The binder, a nanobody, covers a stretch of strands on its target, together with a neighboring loop and parts of nearby helices. The target is an N-acetyltransferase domain-containing protein from Pythium oligandrum, and the sequence shown may be just one domain of it.

Target: MNAQYESDTLPSMSEFVLRVATPADAEALSALATRTCHDTYGHLPAEDLQMVLTTAFTVDNMRKEIENPLIYTVLLFSKDDETTPCGYGMVHDHRIRIGDNDSAENYIELKRLYLDKSFHGQGAAGILMIHLMDYLREKQRKVVWLGVWENNFRAQKFYQKYGFEETGEYAIPIGTTEDRALLYTLK

Starting nanobody: QVQLVESGGGLVQAGGSLRLSCAASRRTFGILAMAWFRQAPGKEREFVAKIVIGYNITTYGDSVKGRFTISRDKGKNTVYLQMDSLKPEDTAVYYCAAEVETLGVTTSEDDYYWGQGTQVTVSS

In silico complex, binder last:
């Protein structure tokens, strides 16, 4: 599931630091992912949102994702506080694996790109996105894709700015809710 | 969990046709791709066809290209395998499989599910 918050106005690259997550970051990432999910999915009924917050972003799940060799996780920090991350990104290599071995190697997902809302409008999402795009391009998979909620127009415009275009759709059940995700692929 | 139910198997003469269906249960994870595999007695499971749901791409195994067509019913999470010009060597149990989008969690390397299979027998 993929969403993003950024509206770039005047980026400052010197105010932020990126680094690759390690398993020691699982608690910090869990807190950040929970907070950014809460801020993003306010359209969900409270019980569906609570289900997501308590199942998807636990410390154990974040640790497993950080440790997964197919998942690349980076953390963004403000230089004012390099102990508490303010954003994160995830890329999932080999995402759409069913079929023969050749088709499994062709797909890579931009899985998550989230930023603490207090850091919106400062260019931080662009810093994350540029880094993730460099990683995606280096992997040279045939299909680079993401899913974005149909009503998240800000994220859609952000991804279009970086060369993604809508190529399809799929359903995402969330408790009693079923959201429609747009499939974007990189041209 | 996703539950997959295959139907449409049976006995058919060589040169004939069959249409298999695979229906995925509602209110499960989102489905990214669906595929057909087959396994003949004493042989390893063989990839037959796949459709990537959101990207609308189909892929076929070499032994079935030009004879089989995979398609989907957008509104029902159902895929079909149209099998034409059937040969005795197409005799197998045909399995449907689905790769799913899990909500925020990707702890399983495979994230996909298998049906129970449907028998296709092609007589000469």
């Amino acid at each position: 599931m993929n969403a993003q918050y950024e509206s770039d106005t005047l980026p400052s690259m010197s105010e932020f630091v990126l680094r690759v997550a390690t398993p020691a970051d699982a608690e910090a990432l869990s807190a950040l992912a929970t907070r950014t999910c809460h801020d993003t999915y306010g359209h969900l009924p409270a019980e569906d949102l609570q289900m997501v917050l308590t199942t998807a972003f636990t410390v154990d799940n974040m640790r497993k994702e950080i440790e997964n060799p197919l998942i690349y996780t980076v953390l963004l920090f403000s230089k004012d506080d390099e102990t508490t991350p303010c954003g994160y990104g995830m890329v999932h290599d080999h995402r759409i694996r069913i079929g023969d071995n050749d088709s499994a190697e062709n797909y890579i997902e931009l899985k998550r790109l989230y930023l603490d809302k207090s850091f919106h409008g400062q260019g931080a999402a662009g810093i994350l996105m540029i880094h993730l795009m460099d990683y995606l391009r280096e992997k040279q998979r045939k299909v680079v894709w993401l899913g974005v909620w149909e009503n998240n127009f800000r994220a859609q415009k952000f991804y279009q700015k970086y060369g993604f275009e809508e190529t399809g759709e799929y359903a995402i059940p969330i408790g009693t809710t079923e959201d429609r995700a747009l499939l974007y692929t990189l041209k | 969990q996703v539950q997959l139910v295959e139907s449409g198997g049976g006995l058919v003469q060589a040169g004939g046709s069959l249409r298999l269906s695979c229906a995925a249960s509602r209110r499960t994870f989102g489905i990214l791709a669906m595929a057909w595999f087959r396994q003949a007695p004493g042989k390893e499971r063989e990839f037959v066809a796949k459709i990537v749901i959101g990207y609308n791409i189909t892929t076929y195994g070499d032994s079935v290209k030009g004879r089989f067509t995979i398609s989907r019913d957008k509104g029902k999470n159902t895929v079909y395998l149209q099998m034409d010009s059937l040969k005795p060597e197409d005799t197998a149990v045909y399995y449907c499989a689905a790769e799913v989008e899990t909500l925020g969690v990707t702890t399983s390397e495979d994230d996909y599910y298998w049906g129970q299979g449907t028998q296709v027998t092609v007589s000469s």

Every structure and outcome here is computed rather than measured, from predicted models judged at the binding interface. Residues are numbered sequentially along each chain, not by an antibody scheme. Replaced residues always belong to the binder, and CDR1 to CDR3 are its binding loops.

## Round 1: Position 110

Asp110 in CDR3 only grazes target Arg97. What does the longer acid in Asp110→Glu do?

The replacement is computed to be neutral and is not kept. Glu110 forms a salt bridge with Arg97, and binder Tyr55 gains contact with target Tyr107. These contacts do not explain the lack of improvement.

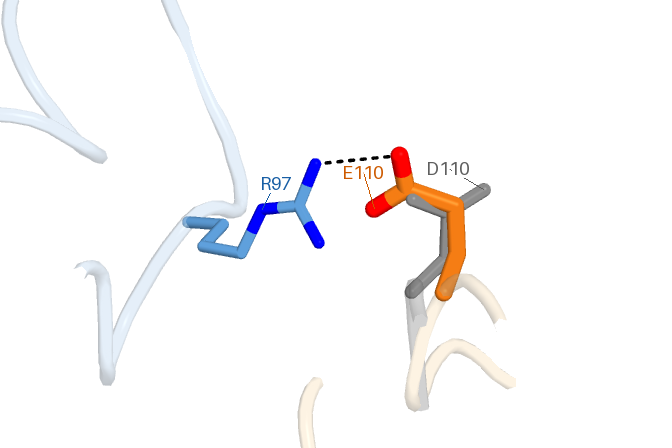
Asp110→Glu beside target Arg97, with the old side chain gray, the new one orange and target residues blue. Only one of the repeated predictions is pictured each time, with dashes for its possible hydrogen bonds; the text follows the consensus of the predictions, so the two can differ.

## Round 2: Positions 103, 104 and 106

In CDR3, Leu103 packs against target Met51, Val52 and Ile174, while Gly104 and Thr106 make only glancing contacts. How do Leu103→Asp, Gly104→Glu and Thr106→Val fare?

The set is computed to be strongly unfavorable, and the starting design stays. No reliable pose emerges. Placing an acid against nonpolar side chains is a plausible cost, though no replacement is tested alone.

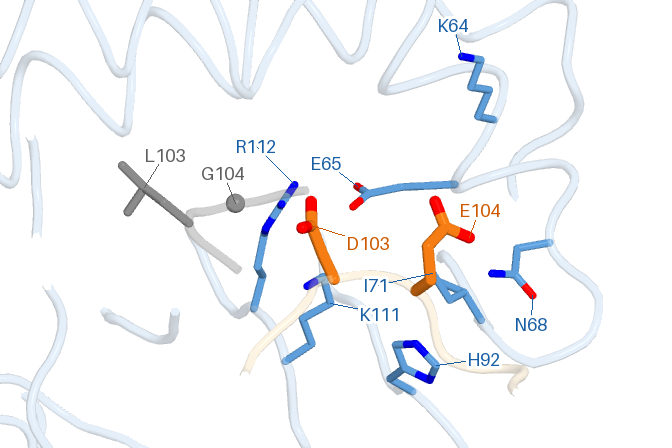
Leu103→Asp and Gly104→Glu, overlaid on the earlier pose, near target Glu65, Lys111 and Arg112.

## Round 3: Positions 54 and 101

Gly54 in CDR2 brushes target Leu183. Glu101 in CDR3 forms a salt bridge with target Arg95 and rests on Tyr170, but lies near the like-charged Glu109. What follows from Gly54→Leu with Glu101→Gly?

This pair is computed to be strongly favorable and becomes the best design so far. The pose shifts: Leu54 packs against target Leu183, binder Tyr55 hydrogen-bonds to target Thr185, and Gly101 makes little contact. Added nonpolar packing, relief of charge repulsion or both may be responsible.

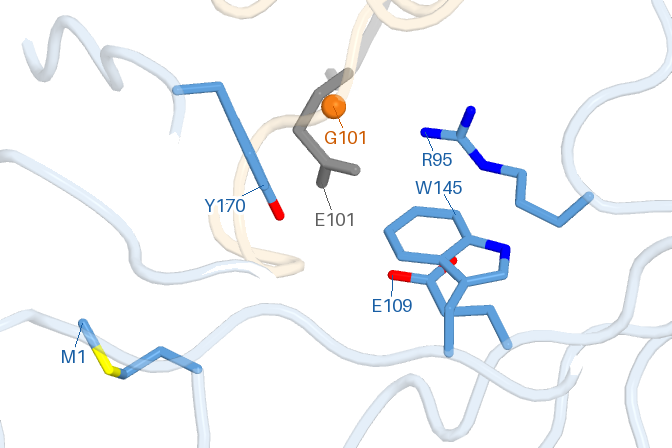
Glu101→Gly with target Arg95, Glu109, Trp145 and Tyr170.

## Round 4: Positions 106, 108 and 109

In CDR3, Thr106 and Ser108 skim target Glu65, and binder Glu109 skims target Lys64. What happens with Thr106→Ile, Ser108→Asn and Glu109→Gln?

The result is computed to be strongly unfavorable, so all three are dropped. The binder cannot be placed with confidence, which the loss of such light contacts does not explain.

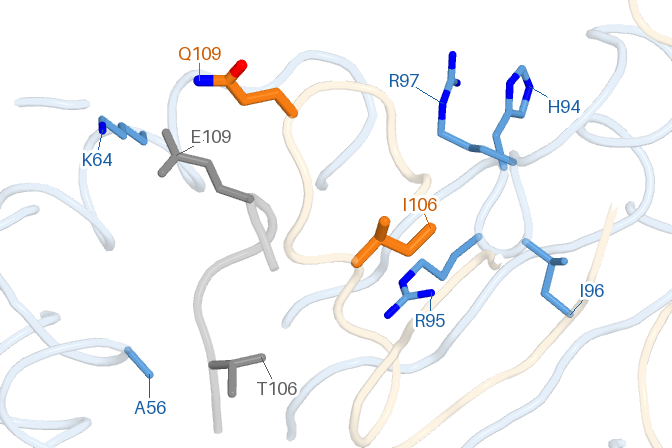
Thr106→Ile and Glu109→Gln, superimposed on the earlier pose, with target Ala56, Lys64 and Arg97.

## Round 5: Positions 32 and 54

Leu32 in CDR1 lies against target Ile96 and Trp145, and Leu54 against target Leu183. How does the interface respond to Leu32→Met and Leu54→Trp?

Together they are computed to be strongly unfavorable and are discarded. The model finds no dependable pose. Both new residues are hydrophobic, so shape may be the difficulty, perhaps the bulk of tryptophan.

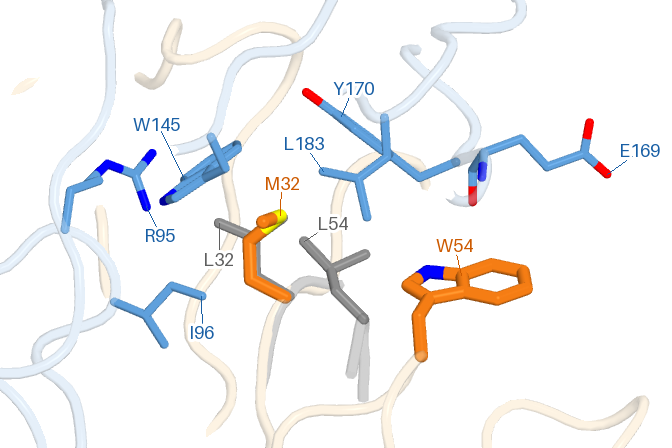
Leu32→Met and Leu54→Trp, laid over the earlier pose, among target Ile96, Trp145, Tyr170 and Leu183.

## Round 6: Positions 32, 99 and 105

Leu32 still touches target Ile96 and Trp145. In CDR3, Glu99 pairs with target Arg95 and hydrogen-bonds to the backbone of Arg97 and Ile98, while Val105 contacts target Tyr41, Val52 and Ile174. What comes of Leu32→Tyr, Glu99→Asn and Val105→Tyr?

This combination is computed to be strongly unfavorable and is set aside, with its pose uncertain. Asparagine, shorter and uncharged, probably cannot reproduce the bonds of Glu99, and either tyrosine could crowd the interface.

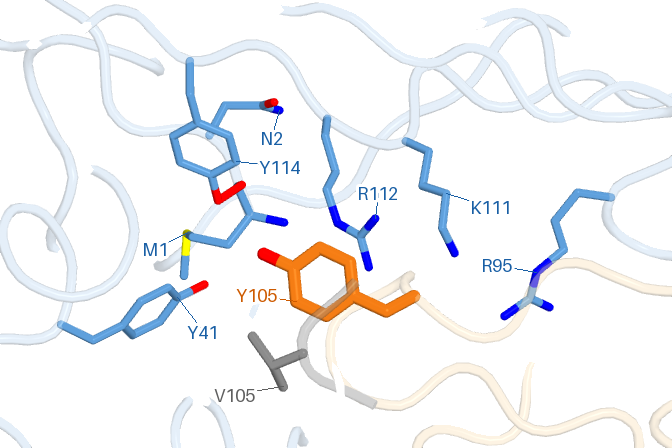
Val105→Tyr, placed on the earlier pose, near target Tyr41, Arg95, Lys111 and Arg112.

## Round 7: Positions 54, 57 and 103

Leu54 meets target Leu183, Ile57 in CDR2 brushes target Tyr107, and Leu103 now sits among target residues including Trp149, Ile172 and Ala181. Where do Leu54→Asn, Ile57→Asn and Leu103→Phe lead?

They are computed to be strongly unfavorable, and none is retained. No trustworthy pose results. Polar asparagine may suit Leu183 poorly, or phenylalanine may not fit the space leucine occupies.

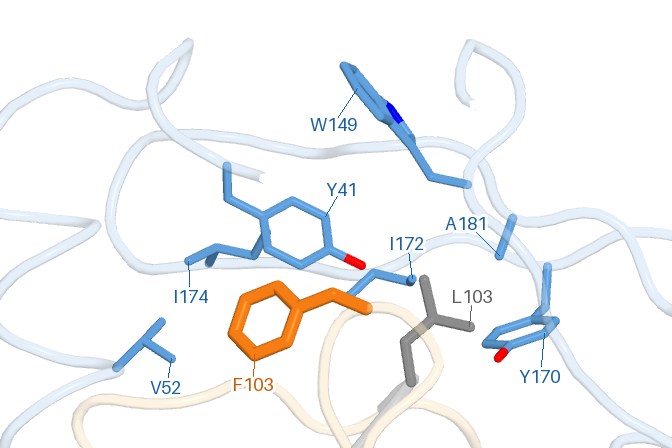
Leu103→Phe with target Val52, Trp149, Ile172 and Ile174.

## Round 8: Positions 53, 103 and 104

Ile53 in CDR2 has no consistent target contact, Leu103 occupies the same nonpolar site, and the Gly104 backbone hydrogen-bonds to target Arg112. What is the effect of Ile53→Thr, Leu103→Asp and Gly104→Glu?

The effect is computed to be strongly unfavorable, leaving the round 3 design in place. The pose is again unresolved. Suspicion falls on the two adjacent acids shared with round 2.

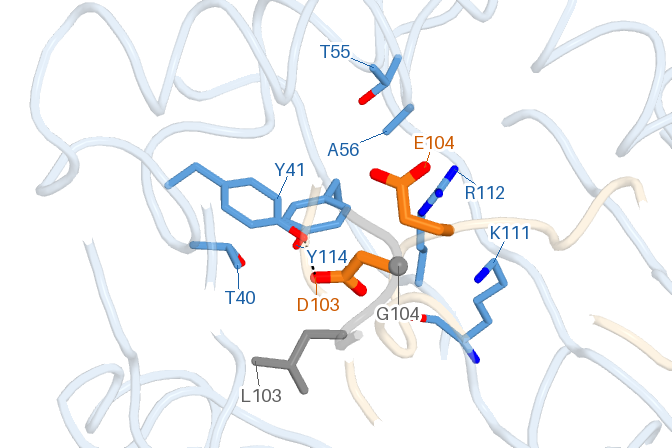
Leu103→Asp and Gly104→Glu near target Tyr41, Thr55, Lys111 and Arg112.

## Round 9: Positions 30, 32 and 105

Gly30 in CDR1 makes a backbone-to-backbone hydrogen bond with target Ala171. Leu32 and Val105 have the largely nonpolar contacts described in round 6. How do Gly30→Arg, Leu32→Val and Val105→Gln turn out?

All three are dropped, as the variant is computed to be strongly unfavorable and has no convincing pose. Arginine might obstruct the close backbone approach, and the other two might weaken packing.

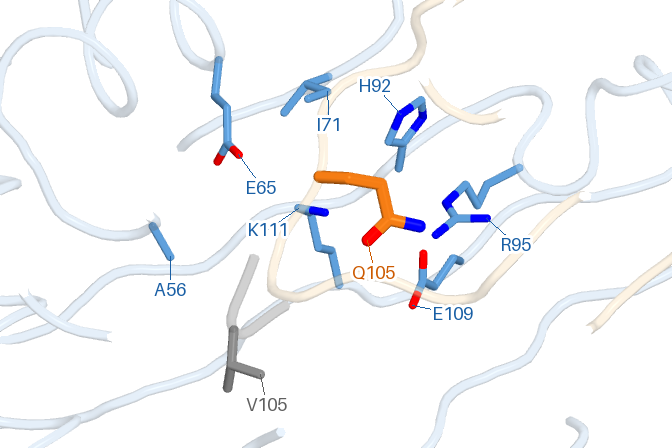
Val105→Gln, overlaid on the earlier pose, with target Ala56, Glu65, His92 and Lys111.

## Round 10: Positions 55, 101 and 106

Tyr55 in CDR2 packs against target Tyr107, Val143, Leu183 and Thr185, hydrogen-bonding to the last. Gly101 and Thr106 hardly reach the target. What do Tyr55→Phe, Gly101→Glu and Thr106→Val bring?

The trio is computed to be favorable and gives a new best design so far. Phe55 loses the hydrogen bond but adds target Trp145 to its contacts. Val106 packs against target Lys64 and Glu65, and its backbone bonds to Asn61. Glu101 touches target Ile172 and again lies near Glu109. Broader packing may outweigh that repulsion, though credit cannot be divided.

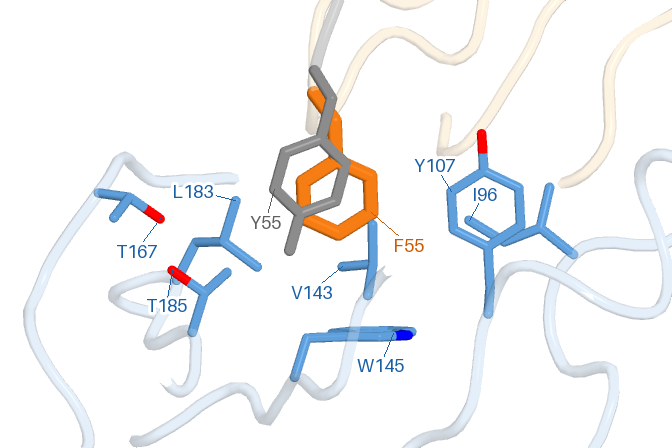
Tyr55→Phe among target Tyr107, Val143, Trp145, Leu183 and Thr185.

## Round 11: Positions 55, 103 and 104

Phe55 sits on the target's strands. Leu103 contacts target Ile174 and bonds through its backbone to Arg112, and the Gly104 backbone bonds to target Asn61. What results from Phe55→Tyr, Leu103→Asp and Gly104→Glu?

This set is computed to be strongly unfavorable and is not carried forward. No credible pose appears. Tyr55 is compatible with earlier well-defined poses, so the recurring acid pair is the likelier cause.

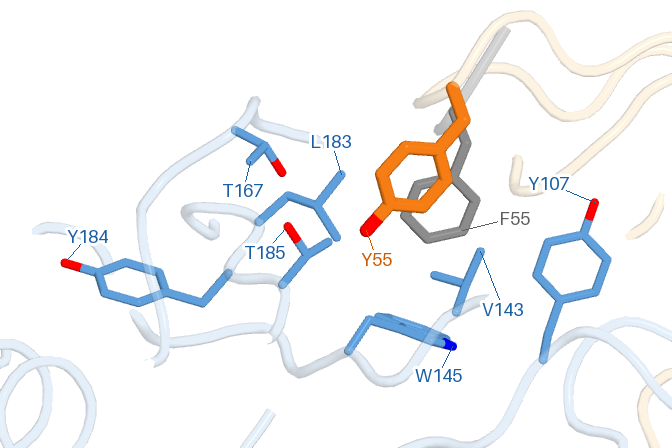
Phe55→Tyr, superimposed on the earlier pose, with target Tyr107, Trp145, Leu183 and Thr185.

## Round 12: Position 104

Gly104 contacts target Asn61 through its backbone. What does Gly104→Tyr do alone?

It is computed to make little difference, so glycine stays. Tyr104 packs against target Ala56, while binder Leu103 loses target Ile174 and binder Val106 loses target Glu65. Gains and losses may cancel, and there appears to be room for a large side chain here.

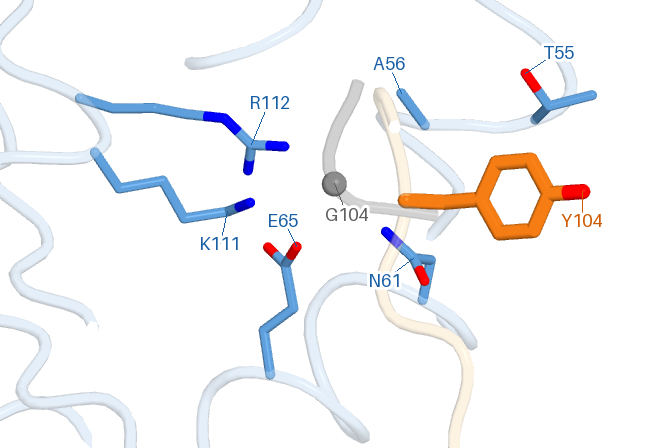
Gly104→Tyr near target Thr55, Ala56, Asn61 and Glu65.

## Round 13: Position 29

Phe29 in CDR1 rests against target Pro173. How does the smaller side chain of Phe29→Leu compare?

Leucine is computed to be favorable and joins the best design so far. It only grazes Pro173, and binder Val106 loses contact with target Glu65, so the contacts do not account for the gain.

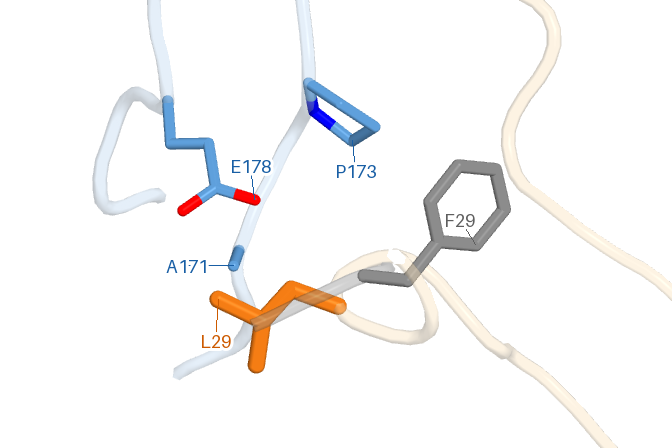
Phe29→Leu beside target Ala171, Pro173 and Glu178.

## Round 14: Positions 54 and 106

Leu54 now packs against target Trp145, Tyr170 and Leu183, and Val106 against target Asn61 and Lys64. What happens when Leu54→Gly and Val106→Thr restore the starting residues?

The reversal is computed to be strongly unfavorable and is not adopted. Both positions retain only faint contact, and binder Phe55 loses target Tyr107 and Val143. Leu54 may help seat its aromatic neighbor, although the change at 106 could also contribute.

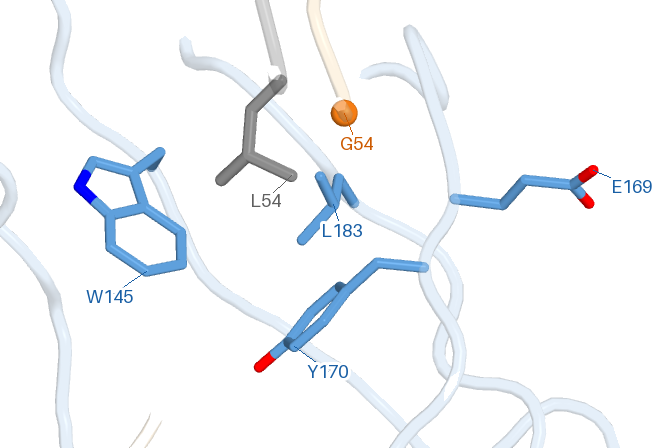
Leu54→Gly with target Trp145, Glu169, Tyr170 and Leu183.

## Round 15: Position 112

Tyr112 in CDR3 packs against target Ile98 and hydrogen-bonds to the backbone of Arg97 and Ile98. What is the consequence of Tyr112→Glu?

The change is computed to be unfavorable, and tyrosine remains. Glu112 scarcely reaches Ile98, and binder Phe37 also loses contact with it. Glutamate probably fails to substitute because it has no ring to cover Ile98 and, when charged, cannot donate a hydrogen bond.

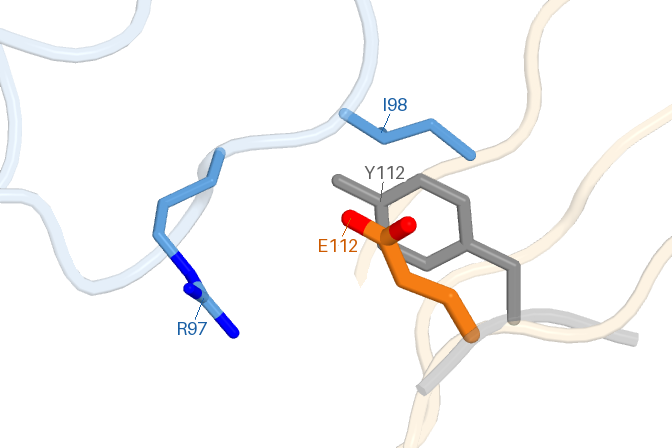
Tyr112→Glu next to target Arg97 and Ile98.

## Round 16: Positions 55, 105 and 112

Phe55 covers the strand patch around target Trp145, Val105 touches target Thr55 and Ala56, and Tyr112 holds target Arg97 and Ile98. How do Phe55→Gly, Val105→Ile and Tyr112→His perform?

The variant is computed to be strongly unfavorable and is left behind. Gly55 makes no lasting contact, Ile105 touches only lightly, and His112 packs against Ile98 without the hydrogen bonds. Several CDR3 backbone bonds also disappear. Removing the Phe55 ring is probably a major cost, but it is not isolated.

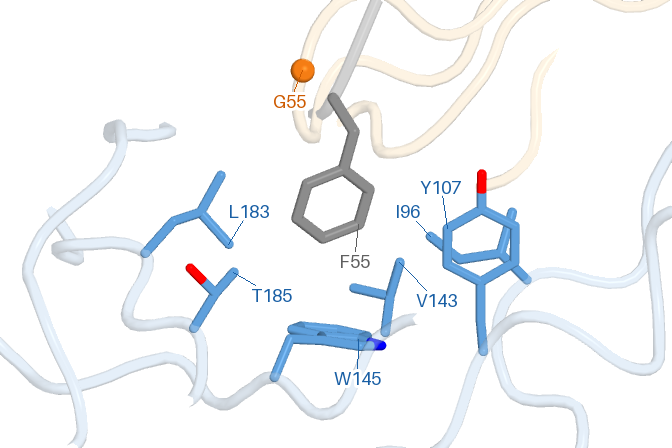
Phe55→Gly with target Tyr107, Val143, Trp145 and Leu183.

## Round 17: Positions 28, 59 and 101

Thr28 in CDR1 has no regular target contact, and Thr59 in CDR2 skims target Asp100 and Ser103. Glu101 pairs with target Arg95 and touches Ile172, close to the acidic Glu109. What do Thr28→Ile, Thr59→His and Glu101→Gln produce?

The combination is computed to be favorable, and all three are kept. His59 packs against target Ser103 and Tyr107 and hydrogen-bonds to the latter. Gln101 hydrogen-bonds to Arg95, Ile28 makes no steady contact, and binder Arg27 gains a salt bridge with target Glu178. The histidine contacts and reduced repulsion plausibly outweigh a few lost hydrogen bonds elsewhere.

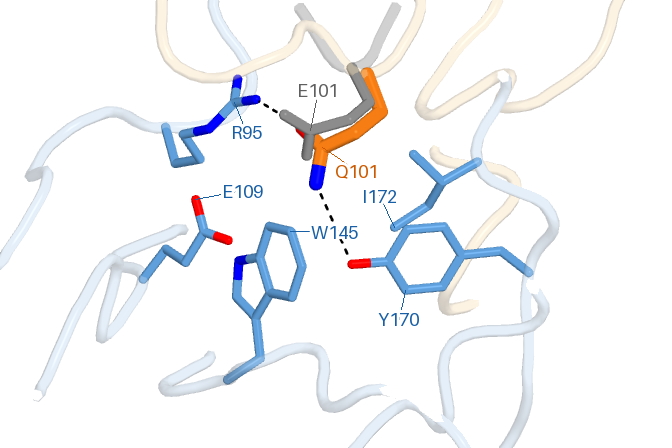
Glu101→Gln with target Arg95, Glu109, Tyr170 and Ile172.

## What the predictions favor

The round 17 design is the best overall, computed to be strongly favorable relative to the start, with a confidently predicted interface. It carries Thr28→Ile, Phe29→Leu, Gly54→Leu, Tyr55→Phe, Thr59→His, Glu101→Gln and Thr106→Val.

Final nanobody: QVQLVESGGGLVQAGGSLRLSCAASRRILGILAMAWFRQAPGKEREFVAKIVILFNITHYGDSVKGRFTISRDKGKNTVYLQMDSLKPEDTAVYYCAAEVQTLGVVTSEDDYYWGQGTQVTVSS

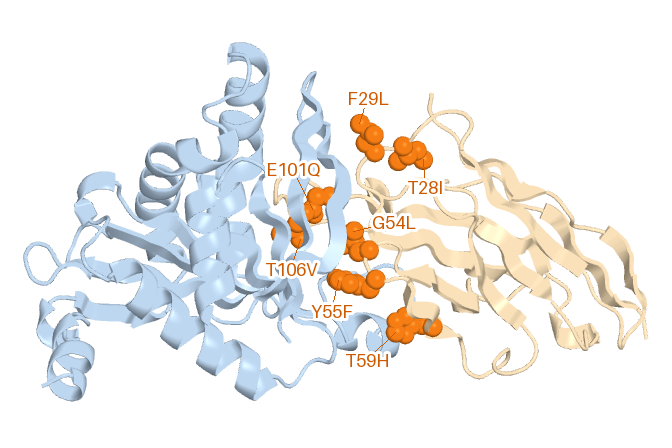
The final complex, with the target pale blue, the binder pale orange and side chains that differ from the start as orange spheres.

On the target's strand patch of Tyr107, Val143, Trp145, Tyr170 and Leu183, the predictions favor leucine at binder position 54 and an aromatic ring at 55, with His59 bonding to Tyr107 alongside.

The target loop from Arg95 to Asp100 wants both nonpolar cover and hydrogen-bond partners. Binder Phe37, Phe47, Lys50, Glu99 and Tyr112 supply these, mostly around Ile98. Between target Arg95 and Glu109, neutral glutamine appears to suit binder position 101.

Elsewhere, the predictions favor leucine over phenylalanine at binder position 29, and the best design keeps modest nonpolar side chains at 103, 105 and 106. They argue against paired acids at 103 and 104, glutamate at 112, and variants that strip 54 or 55 back to glycine. Only the preferences at 29 and 112 rest on single replacements, so the others are less certain.